Researcher: The binder covers a long helix of ribosome-binding factor A from Myxococcota, along with the strands and loops beside it.

The target sequence is MGASGAGRDKRIAERIRADVMDLLLRGAIRDPDVQGAVVSAVDVTNDLSVARVWLRALEGDVDAARRKRLVSAMKRAGGFIRRELGRTLQVRRVPELRFEWDEGADRAARVEALLDEIAIEQRARKEDGQS

The starting binder is SLEIIKKILDFIIDFLIKILEELVKIYKYLEKEEEEGGEGGEEKKEIVKKIINAVSVIIYYLIYLLKKLENIEDEIERAANQ

Structure prediction before any mutation:
């Protein structure tokens, strides 16, 4: 197909995100510390040698210890995950997986919570005045 | 270097979130003042709300840029190891 490298990178990144998410949802990764893990995004280098897998937790606000356990568990499962990706990806070589906590998602969630505070208060105020 | 730029972006993002927190407090204060019969509070609230929205957009953009910068760093690291 004639897609540019950037377009192919995005397709492969989304495929990895979906496949890793599928492994998590099916319970294929046996380490209990991956329970509740969510893949928020995947970024792949242009030559497809490295894939950065951004992680967060389903339950939302988790402490630093839980974050470390989740990332460590995903790293321990990295070989298994990479092998499973080899079965589903149509590439010559499966990227090296790098798992990291998605701090950007935490920051975005904080901003959204702050905006909700003023939106929620505005909605409540309108309801009181319209009895 | 990219490390320094990343540290600066991290600081700026966290600083802007703290500013956003303070702006929300100001907005809530203006709402309370308006409930107590203060006039002109509605106009001030709208100005503060516009600033809150602008700061929020800037924060989202900087989060996006920081992620892109990390992708560029991965590319540079890969090239240096070849």
């Amino acid at each position: 197909m004639g897609a540019s490298g950037a377009g192919r990178d995005k397709r492969i990144a989304e495929r990895i995100r979906a496949d890793v998410m599928d492994l998590l949802l099916r319970g294929a990764i046996r380490d209990p510390d991956v329970q509740g893990a969510v893949v928020s995004a995947v970024d792949v280098t242009n030559d497809l040698s490295v894939a950065r897998v951004w992680l967060r937790a389903l339950e939302g606000d988790v402490d630093a210890a839980r974050r470390k356990r989740l990332v460590s568990a995903m790293k321990r499962a990295g070989g298994f995950i990479r092998r499973e990706l080899g079965r589903t990806l149509q590439v010559r070589r499966v990227p090296e997986l790098r798992f990291e906590w998605d701090e950007g998602a935490d920051r975005a969630a904080r901003v959204e919570a702050l905006l909700d505070e003023i939106a929620i208060e505005q909605r409540a105020r309108k309801e009181d005045g319209q009895s | 270097s990219l490390e320094i730029i990343k540290k600066i972006l991290d600081f700026i993002i966290d600083f802007l979130i703290k500013i956003l927190e303070e702006l929300v407090k100001i907005y809530k204060y203006l709402e309370k003042e308006e409930e107590e019969g203060g006039e002109g509070g509605e106009e001030k609230k709208e100005i503060v709300k516009k600033i809150i929205n602008a700061v929020s957009v800037i924060i989202y953009y900087l989060i996006y840029l920081l992620k892109k910068l990390e992708n560029i760093e991965d590319e540079i690291e890969r090239a240096a190891n070849q």

How do they fit together?

Modeller: Every structure and outcome here is a computed prediction, with no measurement behind it. The binder has two helices. Both lie against the target helix, where V111, L114, L115 and I118 form a hydrophobic strip among charged residues. The far end of the binder's second helix crosses the target's strands near R52, W54 and R98. Each variant is built on the current lead, the best design so far, and compared with it.

Researcher: Is D14Y likely to make the binder stickier toward the target?

Modeller: No, likely less sticky. D14, in the binder's first helix, forms a salt bridge with the target's R107, whereas tyrosine only grazes that arginine. The binder's K28 and E70 also lose some packing. The ring seems a poor substitute for a complementary charge, and D14 stays.

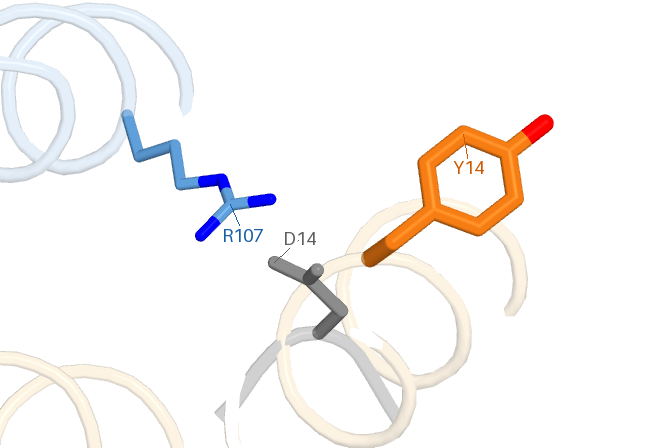
D14Y beside the target's R107, with the old side chain gray, the new one orange and target residues blue. Each close-up shows one of several predicted models, with close polar atoms joined by dashes; only those that persist from model to model count as bonds in the text.

Researcher: Would V24I bind better or worse than the current lead?

Modeller: Neither; the prediction is about the same. Valine and isoleucine both rest on the target's L114 and I118, so the extra carbon finds no new partner. Far away, the binder's R78 shifts from the target's D47 toward V50 and R98. The lead keeps V24.

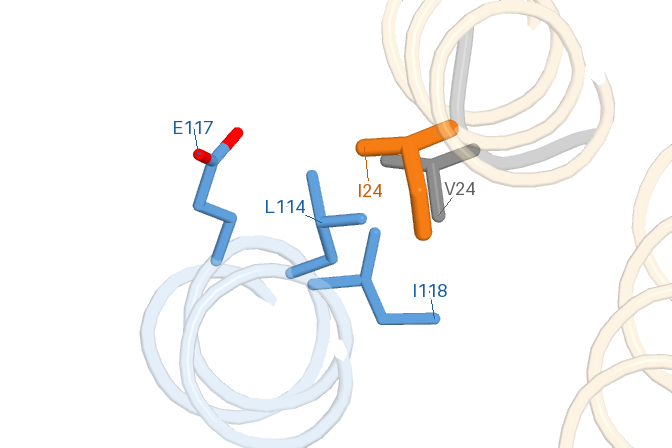
V24I with the target's L114, E117 and I118.

Researcher: Before I order E70T+A79H, does it hurt binding?

Modeller: No, it is predicted to help, and it becomes the current lead. E70, in the second helix, lies on the target's W54 but puts a negative charge near its E100. Neutral threonine keeps W54 and adds packing against R52. Neither alanine nor histidine at 79 holds a steady contact here. Relief of repulsion is a plausible explanation, though the pair does not separate the two mutations.

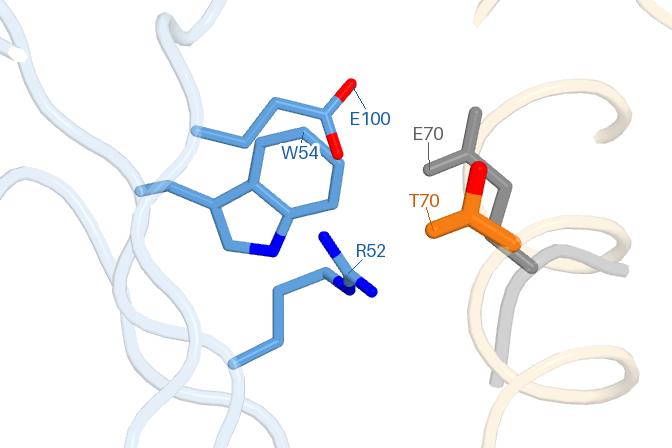
E70T with the target's R52, W54 and E100.

Researcher: Is this binder improved by E77V?

Modeller: It appears not; predicted binding worsens. E77, late in the second helix, pairs with R98 on a target strand. Valine is short and uncharged, and has no lasting contact with the target. The lost salt bridge probably accounts for the decline, so E77 stays.

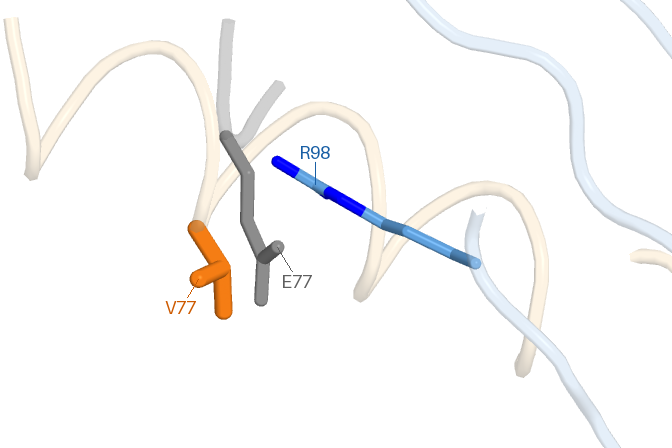
E77V with the target's R98.

Researcher: Is K49L better, worse or the same as the current lead?

Modeller: The same, as modelled. K49, early in the second helix, hydrogen bonds to the target's Q122. Leucine cannot do that and only brushes I118 and Q122, while the binder's E35 stops packing against R125. That hydrogen bond looks dispensable, perhaps because water competes for it. The lead is unchanged.

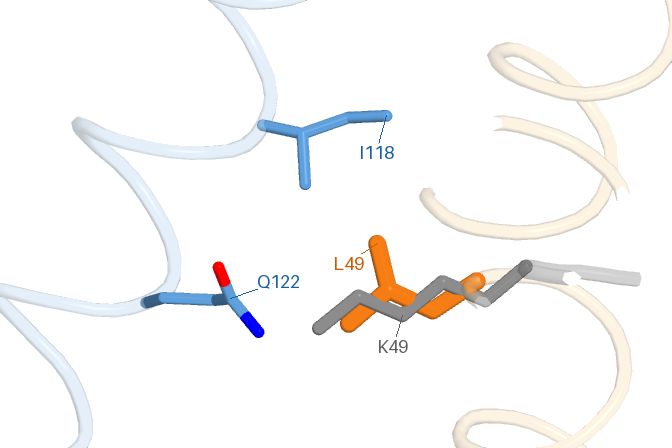
K49L with the target's I118 and Q122.

Researcher: So if I introduce E42K, does binding go down?

Modeller: No, it is expected to hold steady. Position 42 lies near the start of the second helix, where neither glutamate nor lysine engages the target. Reversing a charge this far from the interface seems to matter little, and the mutation is not kept.

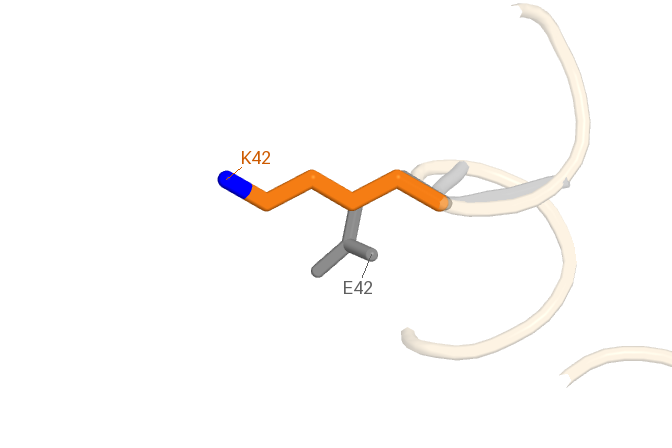
E42K, with no target residue close enough to draw.

Researcher: Is L20Q+D74Q likely to make the binder stickier?

Modeller: No, likely far less sticky, and the lead stands. In the first helix, L20 nestles against the target's V111 and L114; polar glutamine retains only L114. In the second, D74 touches V50 and forms salt bridges with R52 and R98. Glutamine there contacts T45 and hydrogen bonds to R52, but has no charge to offer. The binder's N71 also leaves D43. Weaker hydrophobic packing and lost charge pairing could both contribute, in unknown shares.

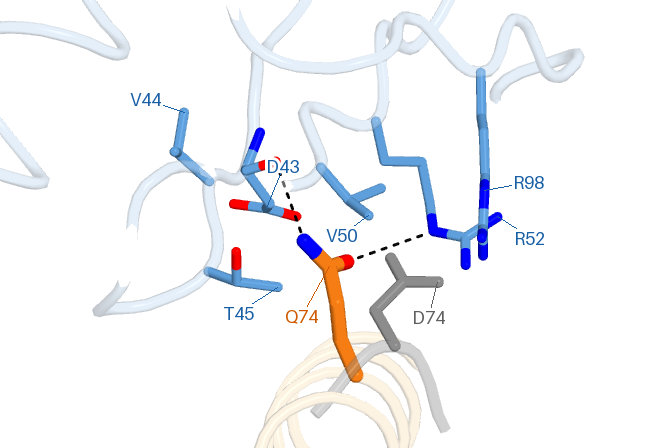
D74Q with the target's D43, V44, T45, V50, R52 and R98.

Researcher: Would L66W+Q82L bind better or worse than the current lead?

Modeller: Worse, by the prediction, so neither is kept. L66, in the second helix, hardly reaches the target's R107, while tryptophan settles against W54. At the binder's tail, Q82 skims D47 and leucine makes no steady contact. The binder's D10 also ends up near the like-charged E103. These contacts do not clearly explain the decline, but a new aromatic contact evidently guarantees no gain.

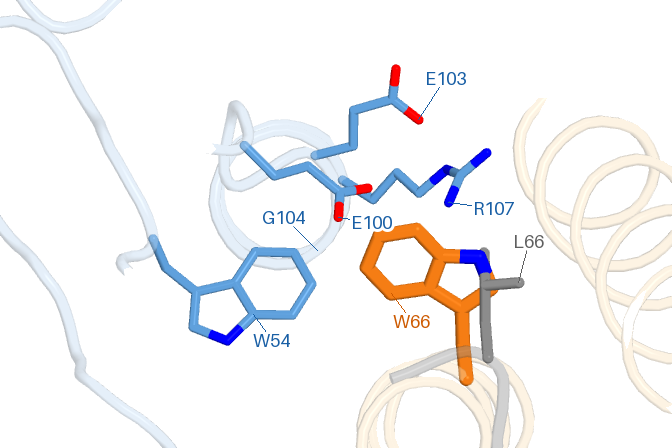
L66W with the target's W54, E100, E103, G104 and R107.

Researcher: Before K67R goes on the order sheet, does it hurt binding?

Modeller: No, the model says it helps, making this the current lead. K67, in the second helix, lies on the target's W54 and pairs with D102. Arginine keeps W54 but pairs with D43, on a strand. Its flat, charged tip may be better at lying against a ring while reaching a carboxylate. The gain comes even though the binder's D10 sits near E103.

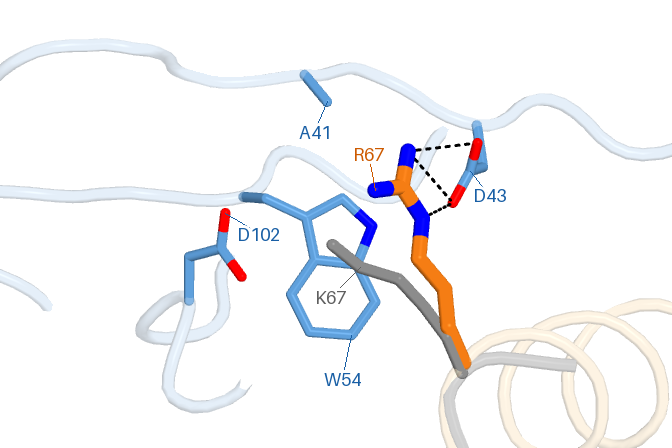
K67R with the target's A41, D43, W54 and D102.

Researcher: Is the binder improved by S56G+N71G?

Modeller: It appears not; predicted binding hardly changes. Both sit in the second helix. S56 loses its packing on the target's L115, leaving glycine just within reach of V111, and position 71 lets go of D43. The K49 hydrogen bond to Q122 disappears, as does D10's closeness to E103. Either these contacts are minor or the effects offset each other. The lead keeps both original residues.

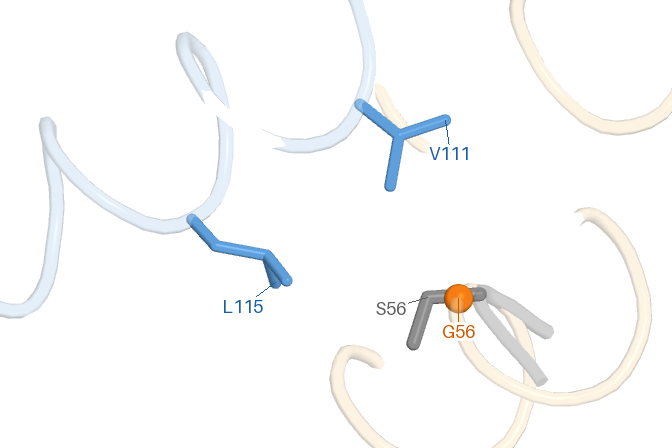
S56G with the target's V111 and L115.

Researcher: Is E31Q+E75S better, worse or the same?

Modeller: The same in the predictions, so it is not carried forward. E31, in the first helix, is attracted to the target's R125 but lies near E121. Glutamine gives up both attraction and repulsion, which may cancel. E75, in the second helix, rests on the target's T45 and N46 and hydrogen bonds to the N46 backbone. Serine scarcely reaches T45, yet the pair shows no net cost.

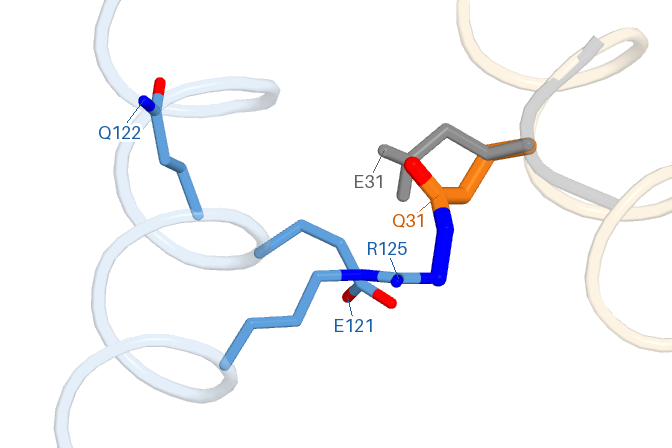
E31Q with the target's E121, Q122 and R125.

Researcher: If I introduce Y60F, does binding go down?

Modeller: No, modelled binding holds steady. Y60, midway along the second helix, covers the target's A108 and V111 and hydrogen bonds to E112. Phenylalanine lacks the hydroxyl but packs against all of them. The K49 bond to Q122 also goes. The hydroxyl seems to add little, though the lead retains it.

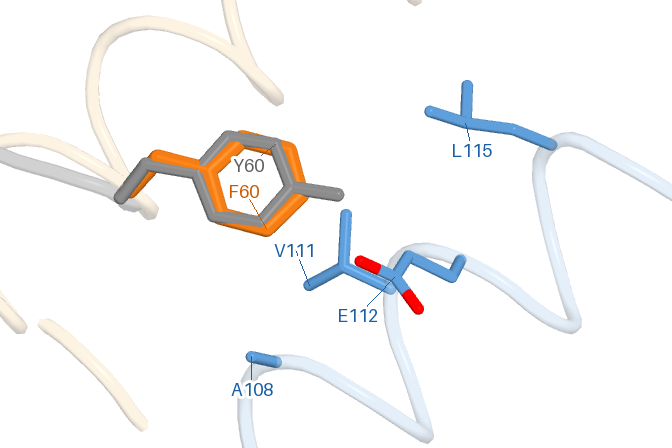
Y60F with the target's A108, V111, E112 and L115.

Researcher: Is Y60W likely to make it stickier?

Modeller: No, likely unchanged. The larger ring keeps the target's V111 and trades A108 and the E112 hydrogen bond for L115. The binder's Q82 also gains a hydrogen bond to D47. The site appears to accept extra bulk without rewarding it, and Y60 stays.

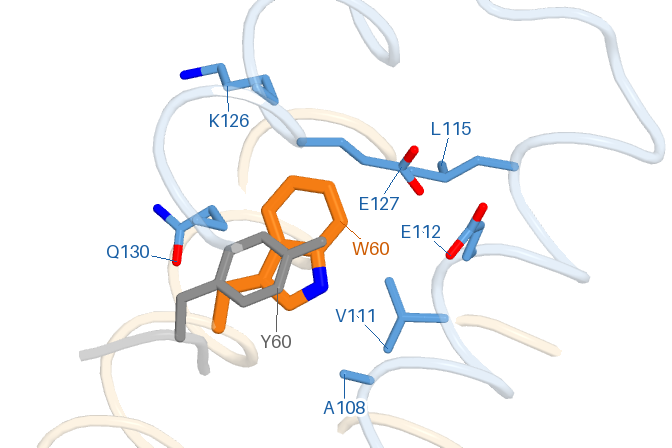
Y60W with the target's A108, V111, E112 and L115 among the residues drawn.

Researcher: Would Y60M bind better or worse?

Modeller: Neither; it is computed to be about equal, and the lead stands. Methionine covers the target's A108 and V111 with no ring and no hydrogen bond to E112. Every side chain tried here contacts V111, which suggests that hydrophobic cover matters more than exact shape.

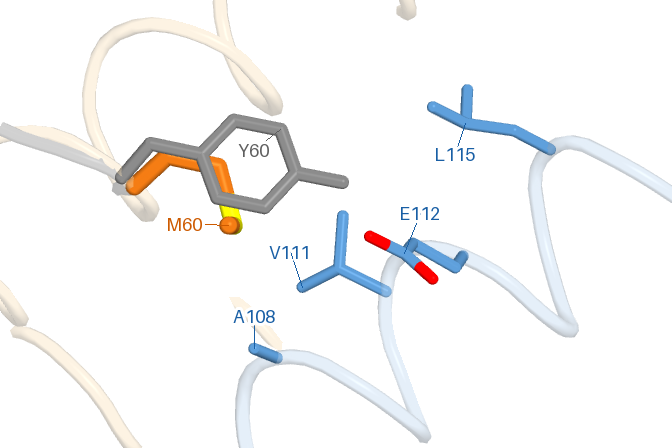
Y60M with the target's A108, V111, E112 and L115.

Researcher: Before I order E35K+T70E, does it hurt binding?

Modeller: Yes, predicted binding suffers, so the lead keeps E35 and T70. E35, at the end of the first helix, packs and pairs with the target's R125; lysine shares the arginine's charge and loses contact. Glutamate at 70 keeps W54, loses R52 and again sits near E100. The binder's R67 gains a salt bridge to D102 and D10 moves clear of E103, without rescuing the variant. This fits a preference for threonine at 70, but E35K could also be responsible.

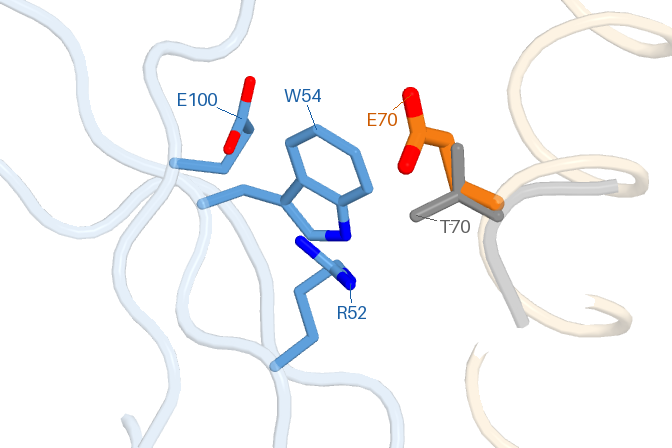
T70E with the target's R52, W54 and E100.

Researcher: Is the binder improved by R78Y?

Modeller: It appears so in the predictions, and this becomes the current lead. R78, near the end of the second helix, packs and pairs with the target's D47. Tyrosine instead lies against S49, V50 and E96. Nearby, the binder's N71 swaps D43 for a hydrogen bond to the V44 backbone, and E75 shifts its packing from N46 to the like-charged D47. Broader packing by the ring may outweigh both that repulsion and the lost salt bridge.

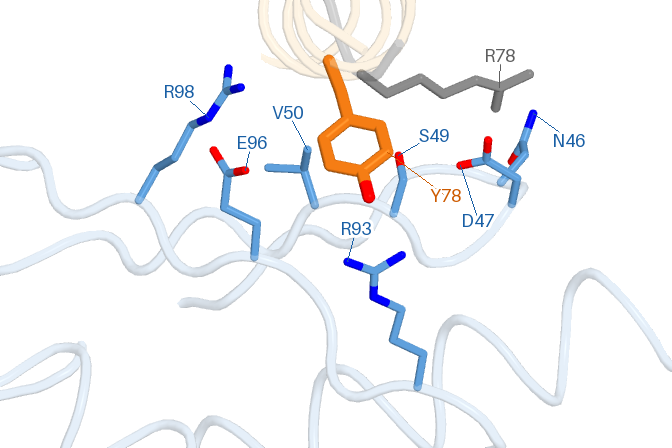
R78Y with the target's N46, D47, S49, V50, R93, E96 and R98.

Researcher: Which design is best overall?

Modeller: The one carrying K67R+E70T+R78Y+A79H. It is predicted to bind far better than the starting binder, with a confidently modelled interface in which H79 now hydrogen bonds to the target's D47.

Its sequence is SLEIIKKILDFIIDFLIKILEELVKIYKYLEKEEEEGGEGGEEKKEIVKKIINAVSVIIYYLIYLLRKLTNIEDEIEYHANQ

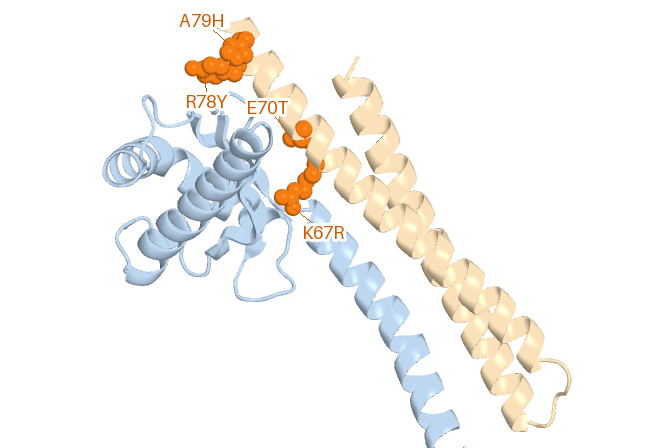
The whole final complex, with the target pale blue, the binder pale orange and side chains that differ from the start as orange spheres.

Researcher: What does this target want from a binder?

Modeller: Along the target helix, the predictions favor hydrophobic cover for V111, L114, L115 and I118, supplied by binder positions including 20, 24, 52, 59 and 60. Extra bulk at 24 or 60 brings no gain. They also favor acids facing the target's arginines: D14 at R107 and E77 at R98 and, on evidence from paired mutations only, D74 at R52 and R98 and E35 at R125.

The predicted gains cluster over the target's strands: arginine at 67 between W54 and D43, tyrosine at 78 against V50 and, less certainly, a small neutral residue at 70. The predictions argue against stripping those acids and, more tentatively, against a polar residue at 20, a negative charge near the target's E100, or L66W together with Q82L.